# Replacing residues in a nanobody against a Mesotoga ParB/Sulfiredoxin domain protein

The target was a ParB/Sulfiredoxin domain-containing protein from unclassified Mesotoga.

Target sequence: MSERFKVRIEDLQPSQLYISKEKLRAIRKKETLKSVPVPVIDLDGKFVMADGHTRAIAAIIEGYDSIFIEITDEKLDLEEYKECVKWCVEEGVFTPYDLVERIINHDDYEVLWYERCERLHEELKLKRSSM

Starting nanobody, numbered sequentially along the chain: EVQLLESGGGEVQPGGSLRLSCAASGFTSGVRLMSWYRQAPGKQREWVSTIVTNGFIAYAESVKGRFTISRDNAKNTLYLQMSSLRAEDTAVYYCAALPVRPRRDNPNTREIYMYWGQGTLVTVKP

Predicted complex (target, then binder):
Amino acid sequence: MSERFKVRIEDLQPSQLYISKEKLRAIRKKETLKSVPVPVIDLDGKFVMADGHTRAIAAIIEGYDSIFIEITDEKLDLEEYKECVKWCVEEGVFTPYDLVERIINHDDYEVLWYERCERLHEELKLKRSSM
Amino acid sequence: EVQLLESGGGEVQPGGSLRLSCAASGFTSGVRLMSWYRQAPGKQREWVSTIVTNGFIAYAESVKGRFTISRDNAKNTLYLQMSSLRAEDTAVYYCAALPVRPRRDNPNTREIYMYWGQGTLVTVKP
Repeated sequence: MSERFKVRIEDLQPSQLYISKEKLRAIRKKETLKSVPVPVIDLDGKFVMADGHTRAIAAIIEGYDSIFIEITDEKLDLEEYKECVKWCVEEGVFTPYDLVERIINHDDYEVLWYERCERLHEELKLKRSSM
Repeated sequence: EVQLLESGGGEVQPGGSLRLSCAASGFTSGVRLMSWYRQAPGKQREWVSTIVTNGFIAYAESVKGRFTISRDNAKNTLYLQMSSLRAEDTAVYYCAALPVRPRRDNPNTREIYMYWGQGTLVTVKP
């Protein structure tokens, strides 16, 4: 069982570049903002969001400046997350507040984000298998 | 100098309508979103509605279908059209804005501030 912490939203580093508009509407209907902590990775002294980006944007929209997080122990592919964070930093996405202007329709989200992540995943698999 | 100036409050009968305005000035890089909040006597401030600069709109469940948020980007003015007003809508209504901050290479600075207006009183007679 992971401990949960209340942190300021501005202290979180995103690992996604876009927010699906349709997912944002769905999360707001389910009222999950207050009860489910956002999973993070402690990566080189920074809390990197492993998931929950849509949840954080919903909180921003409703005027919260803090949310609950939990440090995840799951065996995540840290190389993938480091690359995703690199993309975020390169595009000026340093906090969830920087995603507010990046709310896009779901079809564009699939192409611009989901498919991009799938390509990274396959690239890393190929890199690792050629050693 | 950042300012948010609300107007349009007043006294109204149940079932009536009012339109609130909030003139925003001093946001040199613009705003990311603007919101309305309200605070009834003796209660905590509650969120009413938000509009994001890309057009995404959200409402608190208690006002959905009765209130309409809109924004005139050219005038940098936020509106709240209120209809079917009830006694429980009586409150001071506050405009709030989240500014666009210049892009930075150093994320360590804590400079994200929501700015608030002074409020405008809406009274719905019992």

All structures and outcomes here were computed, and none was measured in a laboratory.

## 1. T53S/A58L

In the binder's CDR2, Thr53 grazed target Glu101, and Ala58 rested against target Arg28. The pair was predicted to strengthen binding and was carried forward.

Ser53 hydrogen-bonded to target Glu101, while Leu58 brushed target Leu24, Arg25 and Ile61. The binder shifted, and its Tyr37 took over from Trp47 and Thr50 in bonding to the target's Ile61 backbone. The added bond at Ser53 may have helped, though neither replacement was tested alone.

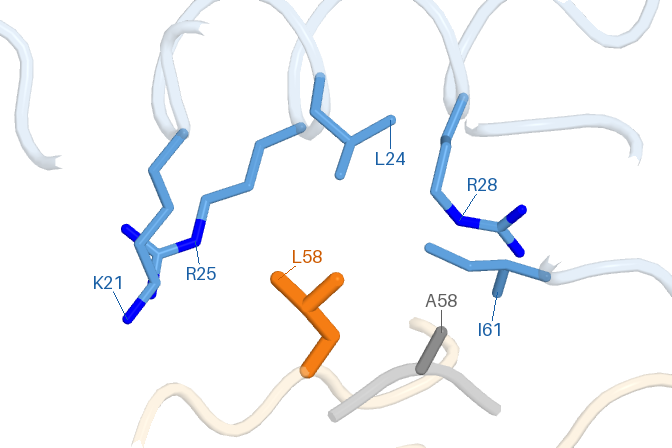
A58L, with the old side chain gray, the new one orange, and target residues including Leu24, Arg25, Arg28 and Ile61 blue. These views use one predicted model apiece and draw its polar contacts as dashes; some don't hold up in repeat predictions, and the text doesn't count them.

## 2. V31I/N108Q

Neither Val31 in CDR1 nor Asn108 in CDR3 had a steady partner on the target. Compared with the best design so far, this candidate was predicted to weaken binding. The new side chains found no partners either, so the contacts did not explain the loss.

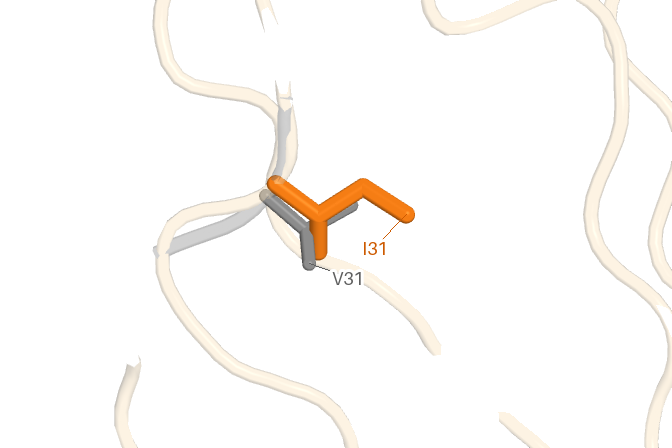
V31I, with no target residue near enough to draw.

## 3. S53H/F56L

In CDR2, Ser53 hydrogen-bonded to target Glu101, and Phe56 lay against target Lys21, Ile103 and Ile104. Replacing both was predicted to be very harmful.

His53 only grazed Glu101, Leu56 lost Ile104, and binder Arg110 lost its salt bridge to target Glu10. A small hydroxyl and a broad ring probably suited this patch better.

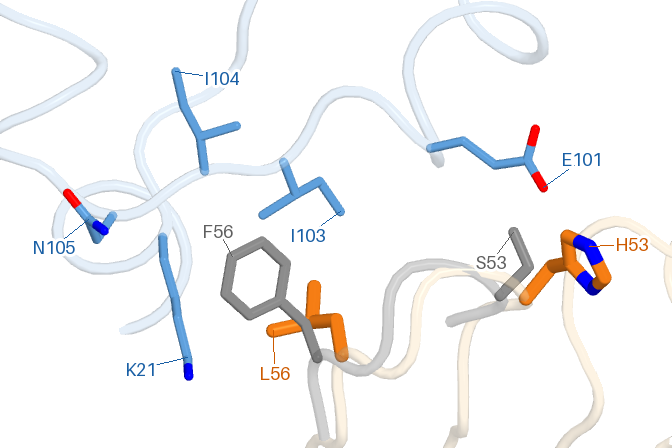
S53H/F56L near target Lys21, Glu101, Ile103 and Ile104.

## 4. L33I/I57Q/Y113L/M114W

Tyr113 in CDR3 packed against target Glu10 and Tyr97. Binder Ile57 and Met114 skimmed target Arg25 and Ile60, respectively, while binder Leu33 had no steady contact. These replacements were predicted to weaken binding greatly. The binder could not be placed reliably, leaving no contacts to interpret.

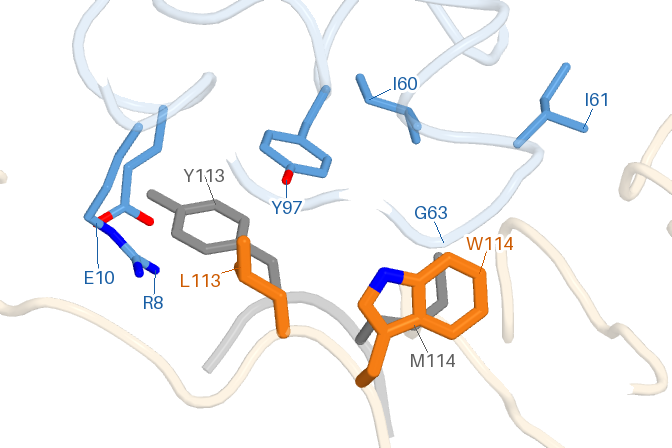
Y113L/M114W with target Glu10, Ile60 and Tyr97.

## 5. R32N/L33I/V52S/Y113R

Arg32 in CDR1 formed a salt bridge with target Asp98 and bonded to the target's Tyr97 backbone, while neighbouring Leu33 had no steady partner. Binder Val52 touched target Val100 and Glu101, and binder Tyr113 touched target Glu10 and Tyr97. The combination was predicted to be harmful.

In a shifted pose, Asn32 and Ile33 met target Val100, but Ser52 lost contact and Arg113 only brushed Tyr97. Losing the salt bridge and some packing plausibly outweighed the gains.

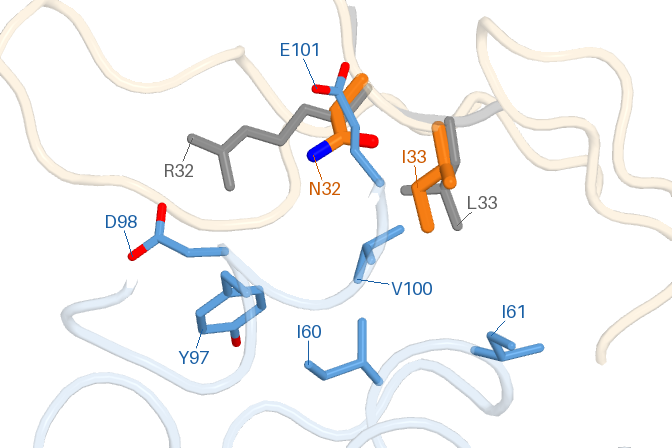
R32N/L33I beside target Tyr97, Asp98, Val100 and Glu101.

## 6. V52T/Y113T

Binder Val52 sat against target Val100 and Glu101, and binder Tyr113 against target Glu10 and Tyr97. Two threonines were predicted to weaken binding sharply.

Thr52 scarcely reached Val100, Thr113 had no steady contact, and binder Arg110 lost its bridge to Glu10. Threonine was probably too short to stand in for the tyrosine ring.

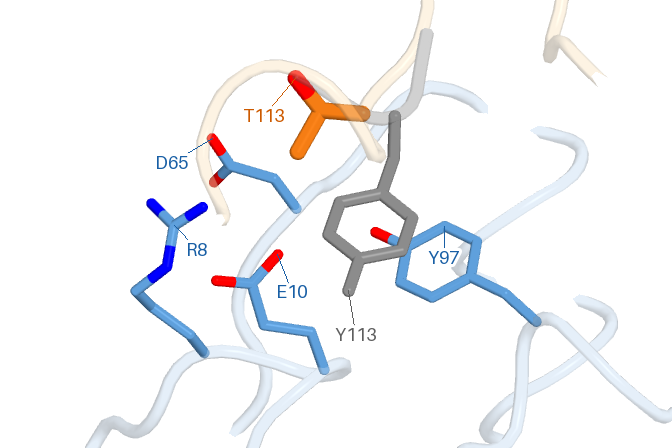
Y113T near target Arg8, Glu10 and Tyr97.

## 7. R32E/L33I/N54S/L98Y

Binder Arg32 paired with target Asp98, and binder Asn54 bonded to the target's Glu101 backbone. Leu98 in CDR3 touched target Tyr97 and Val100, while binder Leu33 lacked a steady contact. This set was predicted to be very harmful.

No dependable pose emerged. Glu32 may have been repelled by the acidic Asp98 and Glu101, and Tyr98 may have been too bulky.

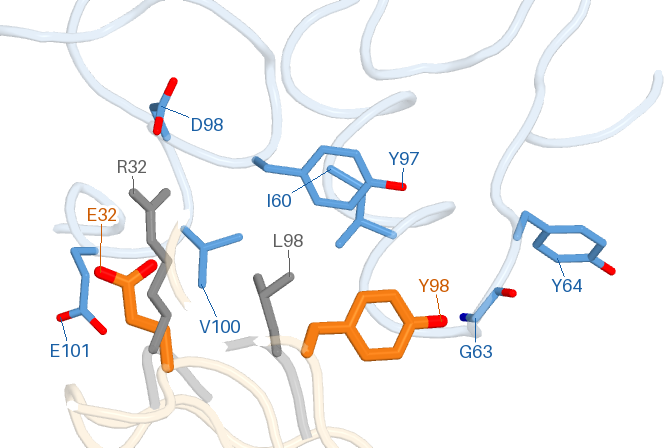
R32E/L98Y with target Tyr97, Asp98, Val100 and Glu101.

## 8. R32K/Y113T

Binder Arg32 engaged target Tyr97, Asp98 and Glu101, while binder Tyr113 leaned on target Glu10 and Tyr97. The replacements were predicted to weaken binding.

Lys32 preserved both the backbone hydrogen bond and the salt bridge. Thr113 again lost contact, and binder Arg110 parted from Glu10, making the missing ring the likelier cause.

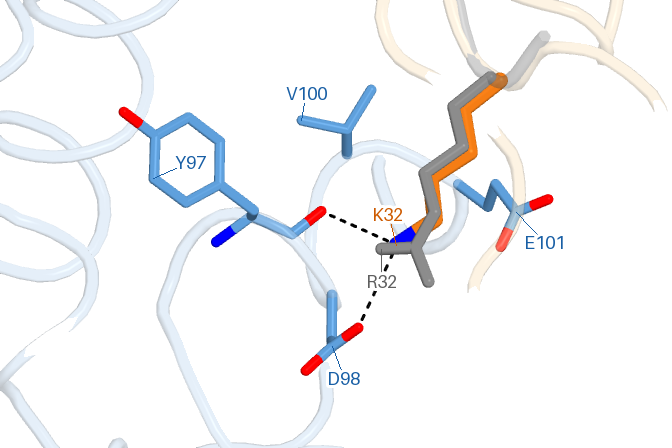
R32K beside target Tyr97, Asp98 and Glu101.

## 9. R32M/S53L

Binder Arg32 formed a salt bridge with target Asp98, and binder Ser53 a hydrogen bond with target Glu101. Making both hydrophobic was predicted to be harmful.

The pose moved, with Met32 against target Val100 and Glu101, and Leu53 just reaching Glu101. Nonpolar side chains apparently could not make up for the lost polar bonds on this acidic patch.

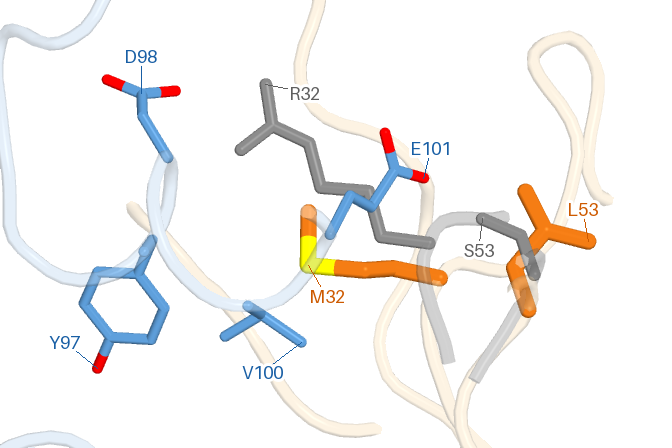
R32M/S53L near target Asp98, Val100 and Glu101.

## 10. F56Y/Y113M

Binder Phe56 contacted target Lys21, Ile103 and Ile104, and binder Tyr113 contacted target Glu10 and Tyr97. Together, the replacements were predicted to weaken binding.

Tyr56 lost Ile104, Met113 touched its partners only lightly, and binder Arg110 lost its Glu10 bridge. Looser packing at either site could account for the result.

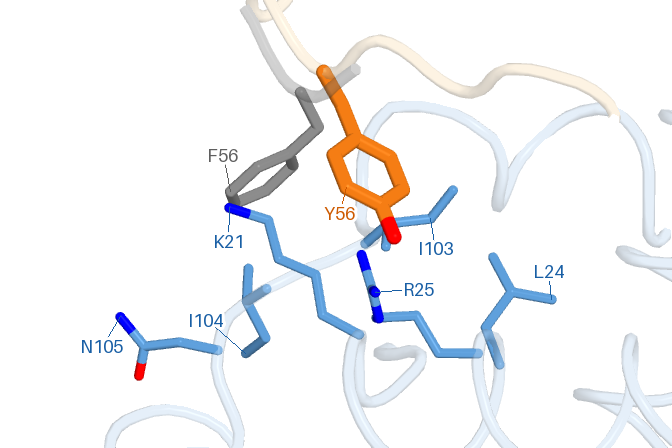
F56Y among target Lys21, Ile103 and Ile104.

## 11. E111Y/Y113W

In CDR3, Glu111 skimmed target Arg8 and Glu10, and Tyr113 rested on target Glu10 and Tyr97. This aromatic pair was predicted to be very harmful.

Trp113 hydrogen-bonded to Glu10 but gave up Tyr97, Tyr111 merely brushed Glu10, and binder Arg110 left Arg8. The larger rings may have disturbed the loop's fit despite the new bond.

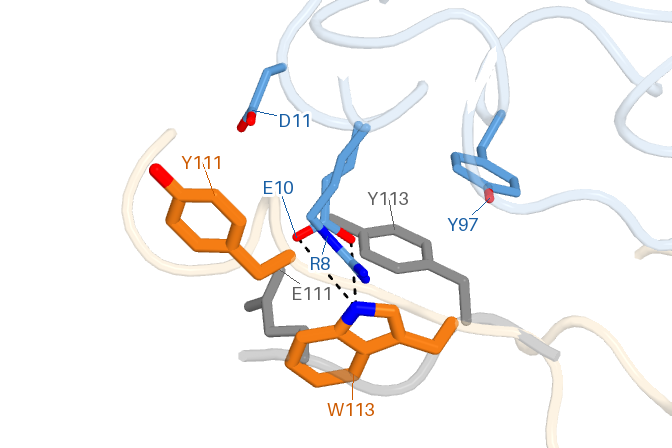
E111Y/Y113W near target Arg8, Glu10, Asp11 and Tyr97.

## 12. P99Q/N108Q

Pro99 and Asn108, both in CDR3, had no steady target contacts. Two glutamines were predicted to be helpful, and this candidate became the best design so far.

Gln108 reached target Phe94, while Gln99 found no steady partner. As the binder shifted, its Leu33 met target Ile61, and its Tyr37 and Trp47 bonded to the backbones of target Gly63 and Ile61. Binder Arg32 lost its bridge to target Asp98. N108Q had made no steady contact in candidate 2, so removing the rigid proline may have let the loop settle differently.

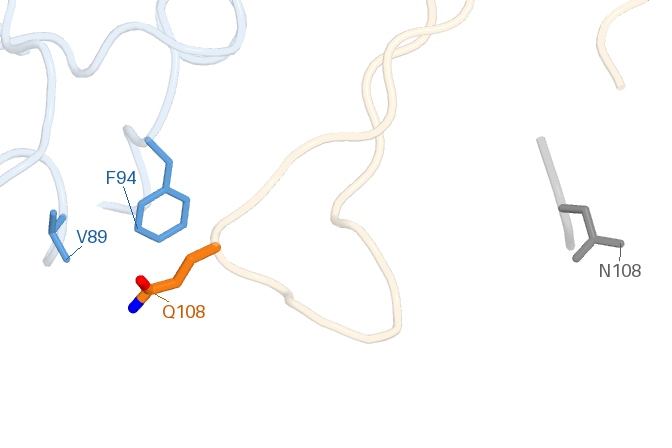
N108Q near target Val89 and Phe94, with the earlier binder laid onto this candidate's pose.

## 13. V52M/F56Y/L58D/R110Q

In CDR2, Val52 now touched target Val100, Phe56 touched target Lys21, Leu24, Arg25 and Ile103, and Leu58 touched target Arg25, Arg28 and Ile61. Binder Arg110 paired with target Asp98 and bonded to the target's Gly92 backbone. Changing all four was predicted to weaken binding severely.

Met52 added packing, and Asp58 formed a salt bridge with Arg28 but left Arg25 and Ile61. Tyr56 traded Arg25 and Ile103 for Ile61, while Gln110 hydrogen-bonded to target Thr95 and Asp98. The gains probably failed to repay the lost packing and the lost charge at position 110.

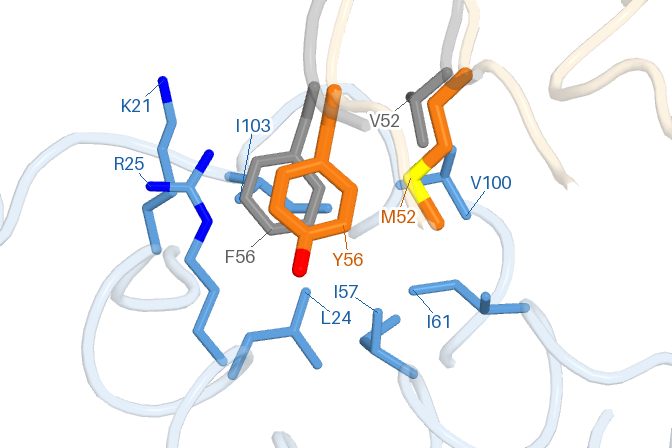
V52M/F56Y among target Lys21, Leu24, Ile61, Val100 and Ile103.

## 14. L98Y/I112L

In CDR3, Leu98 and Ile112 both lay against target Tyr97, with Ile112 also touching target Glu10. The pair was predicted to be very harmful. The binder's placement was uncertain, so crowding around Tyr97 was only a possible explanation.

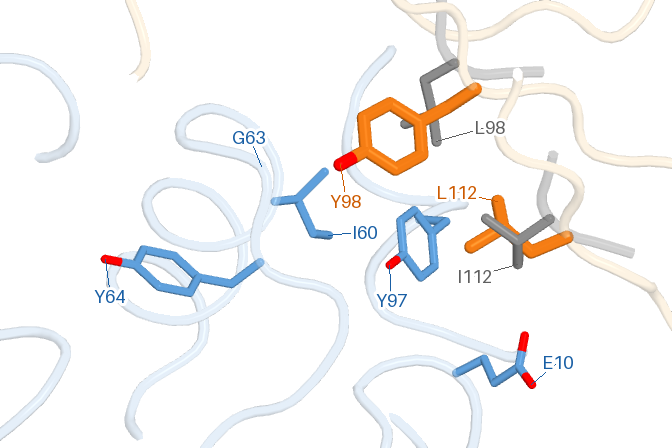
L98Y/I112L with target Glu10, Ile60 and Tyr97.

## 15. N54P/L98W

Binder Asn54 bonded to the backbone of target Ile103, and binder Leu98 touched target Tyr97. These replacements were predicted to weaken binding greatly.

As in every candidate with an aromatic residue at binder position 98, no reliable pose was found. That suggested limited room, although proline could also have distorted CDR2.

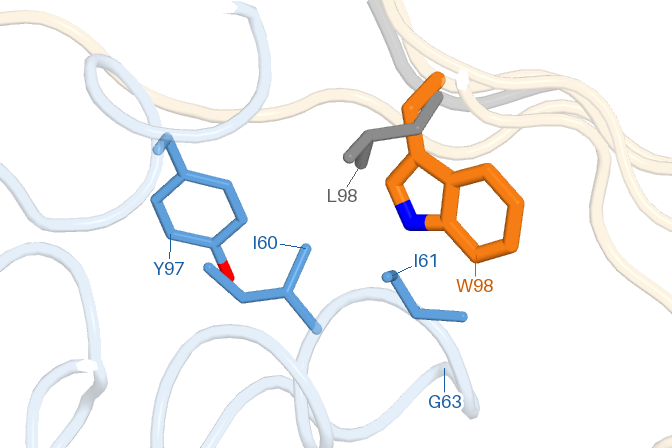
L98W laid onto the earlier design's pose, near target Ile60, Ile61, Gly63 and Tyr97.

## 16. R32K/V52T/N54T/D105G

Binder Arg32 paired with target Glu101 and bonded to the target's Tyr97 backbone. In CDR2, Val52 touched target Val100 and Asn54 bonded to the target's Ile103 backbone, while Asp105 in CDR3 had no steady contact. The set was predicted to strengthen binding and was kept.

Lys32 retained the salt bridge, Thr52 stayed on Val100, and Thr54 packed against Glu101, but both backbone bonds disappeared. Gly105 had no steady partner. The contacts did not readily explain the gain, which may have involved loop flexibility or the removal of a negative charge.

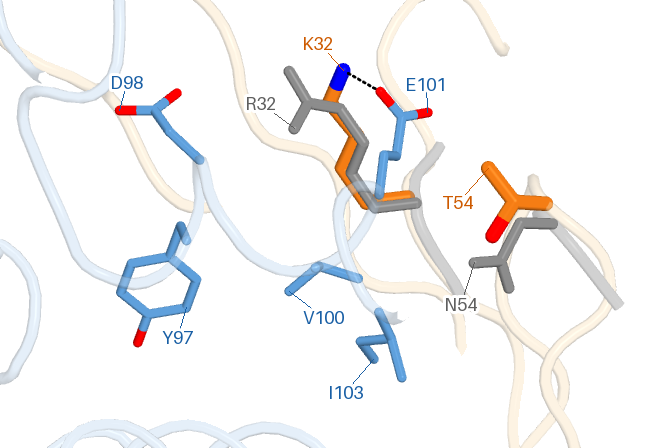
R32K/N54T near target Tyr97, Glu101 and Ile103.

## What the predictions favored

Candidate 16 was the best overall. Its accumulated replacements, R32K/V52T/T53S/N54T/A58L/P99Q/D105G/N108Q, were predicted to strengthen binding greatly over the start.

Final sequence: EVQLLESGGGEVQPGGSLRLSCAASGFTSGVKLMSWYRQAPGKQREWVSTITSTGFILYAESVKGRFTISRDNAKNTLYLQMSSLRAEDTAVYYCAALQVRPRRGNPQTREIYMYWGQGTLVTVKP

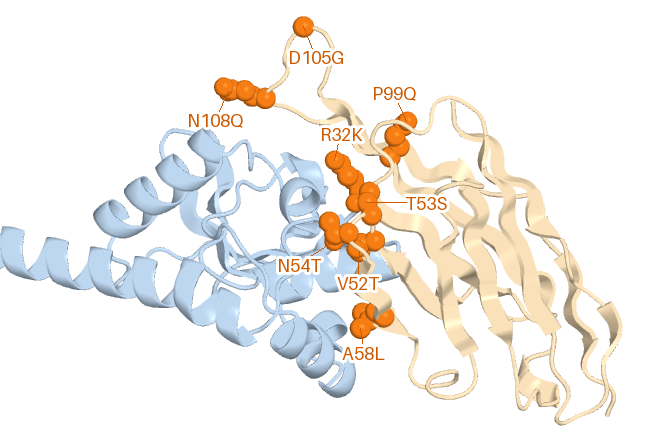
The final complex, with the target pale blue, the binder pale orange, and side chains that differ from the start as orange spheres.

At the target's acidic Glu101 and Asp98, the predictions favored positive side chains at binder positions 32 and 110, with small residues at 52 to 54, including a hydrogen-bonding Ser53. Along the target's helical surface around Arg25, Arg28 and Ile61, they favored hydrophobic packing from binder Leu33, Trp47, Phe56 and Leu58. Binder Tyr37, Trp47 and Thr50 added hydrogen bonds to the target backbone. In CDR3, the preferred design placed aliphatic Leu98 and Ile112 on target Tyr97 and Gln108 on target Phe94, with glutamine at 99.

The predictions disfavored candidates with a neutral or acidic residue at binder position 32, a bulky one at 53, an aromatic one at 98, or any tested replacement of Phe56. Replacing Tyr113 also fared poorly in the earlier pose, where it covered target Glu10 and Tyr97. Because replacements always came in groups, each of these preferences remained an inference about the individual position.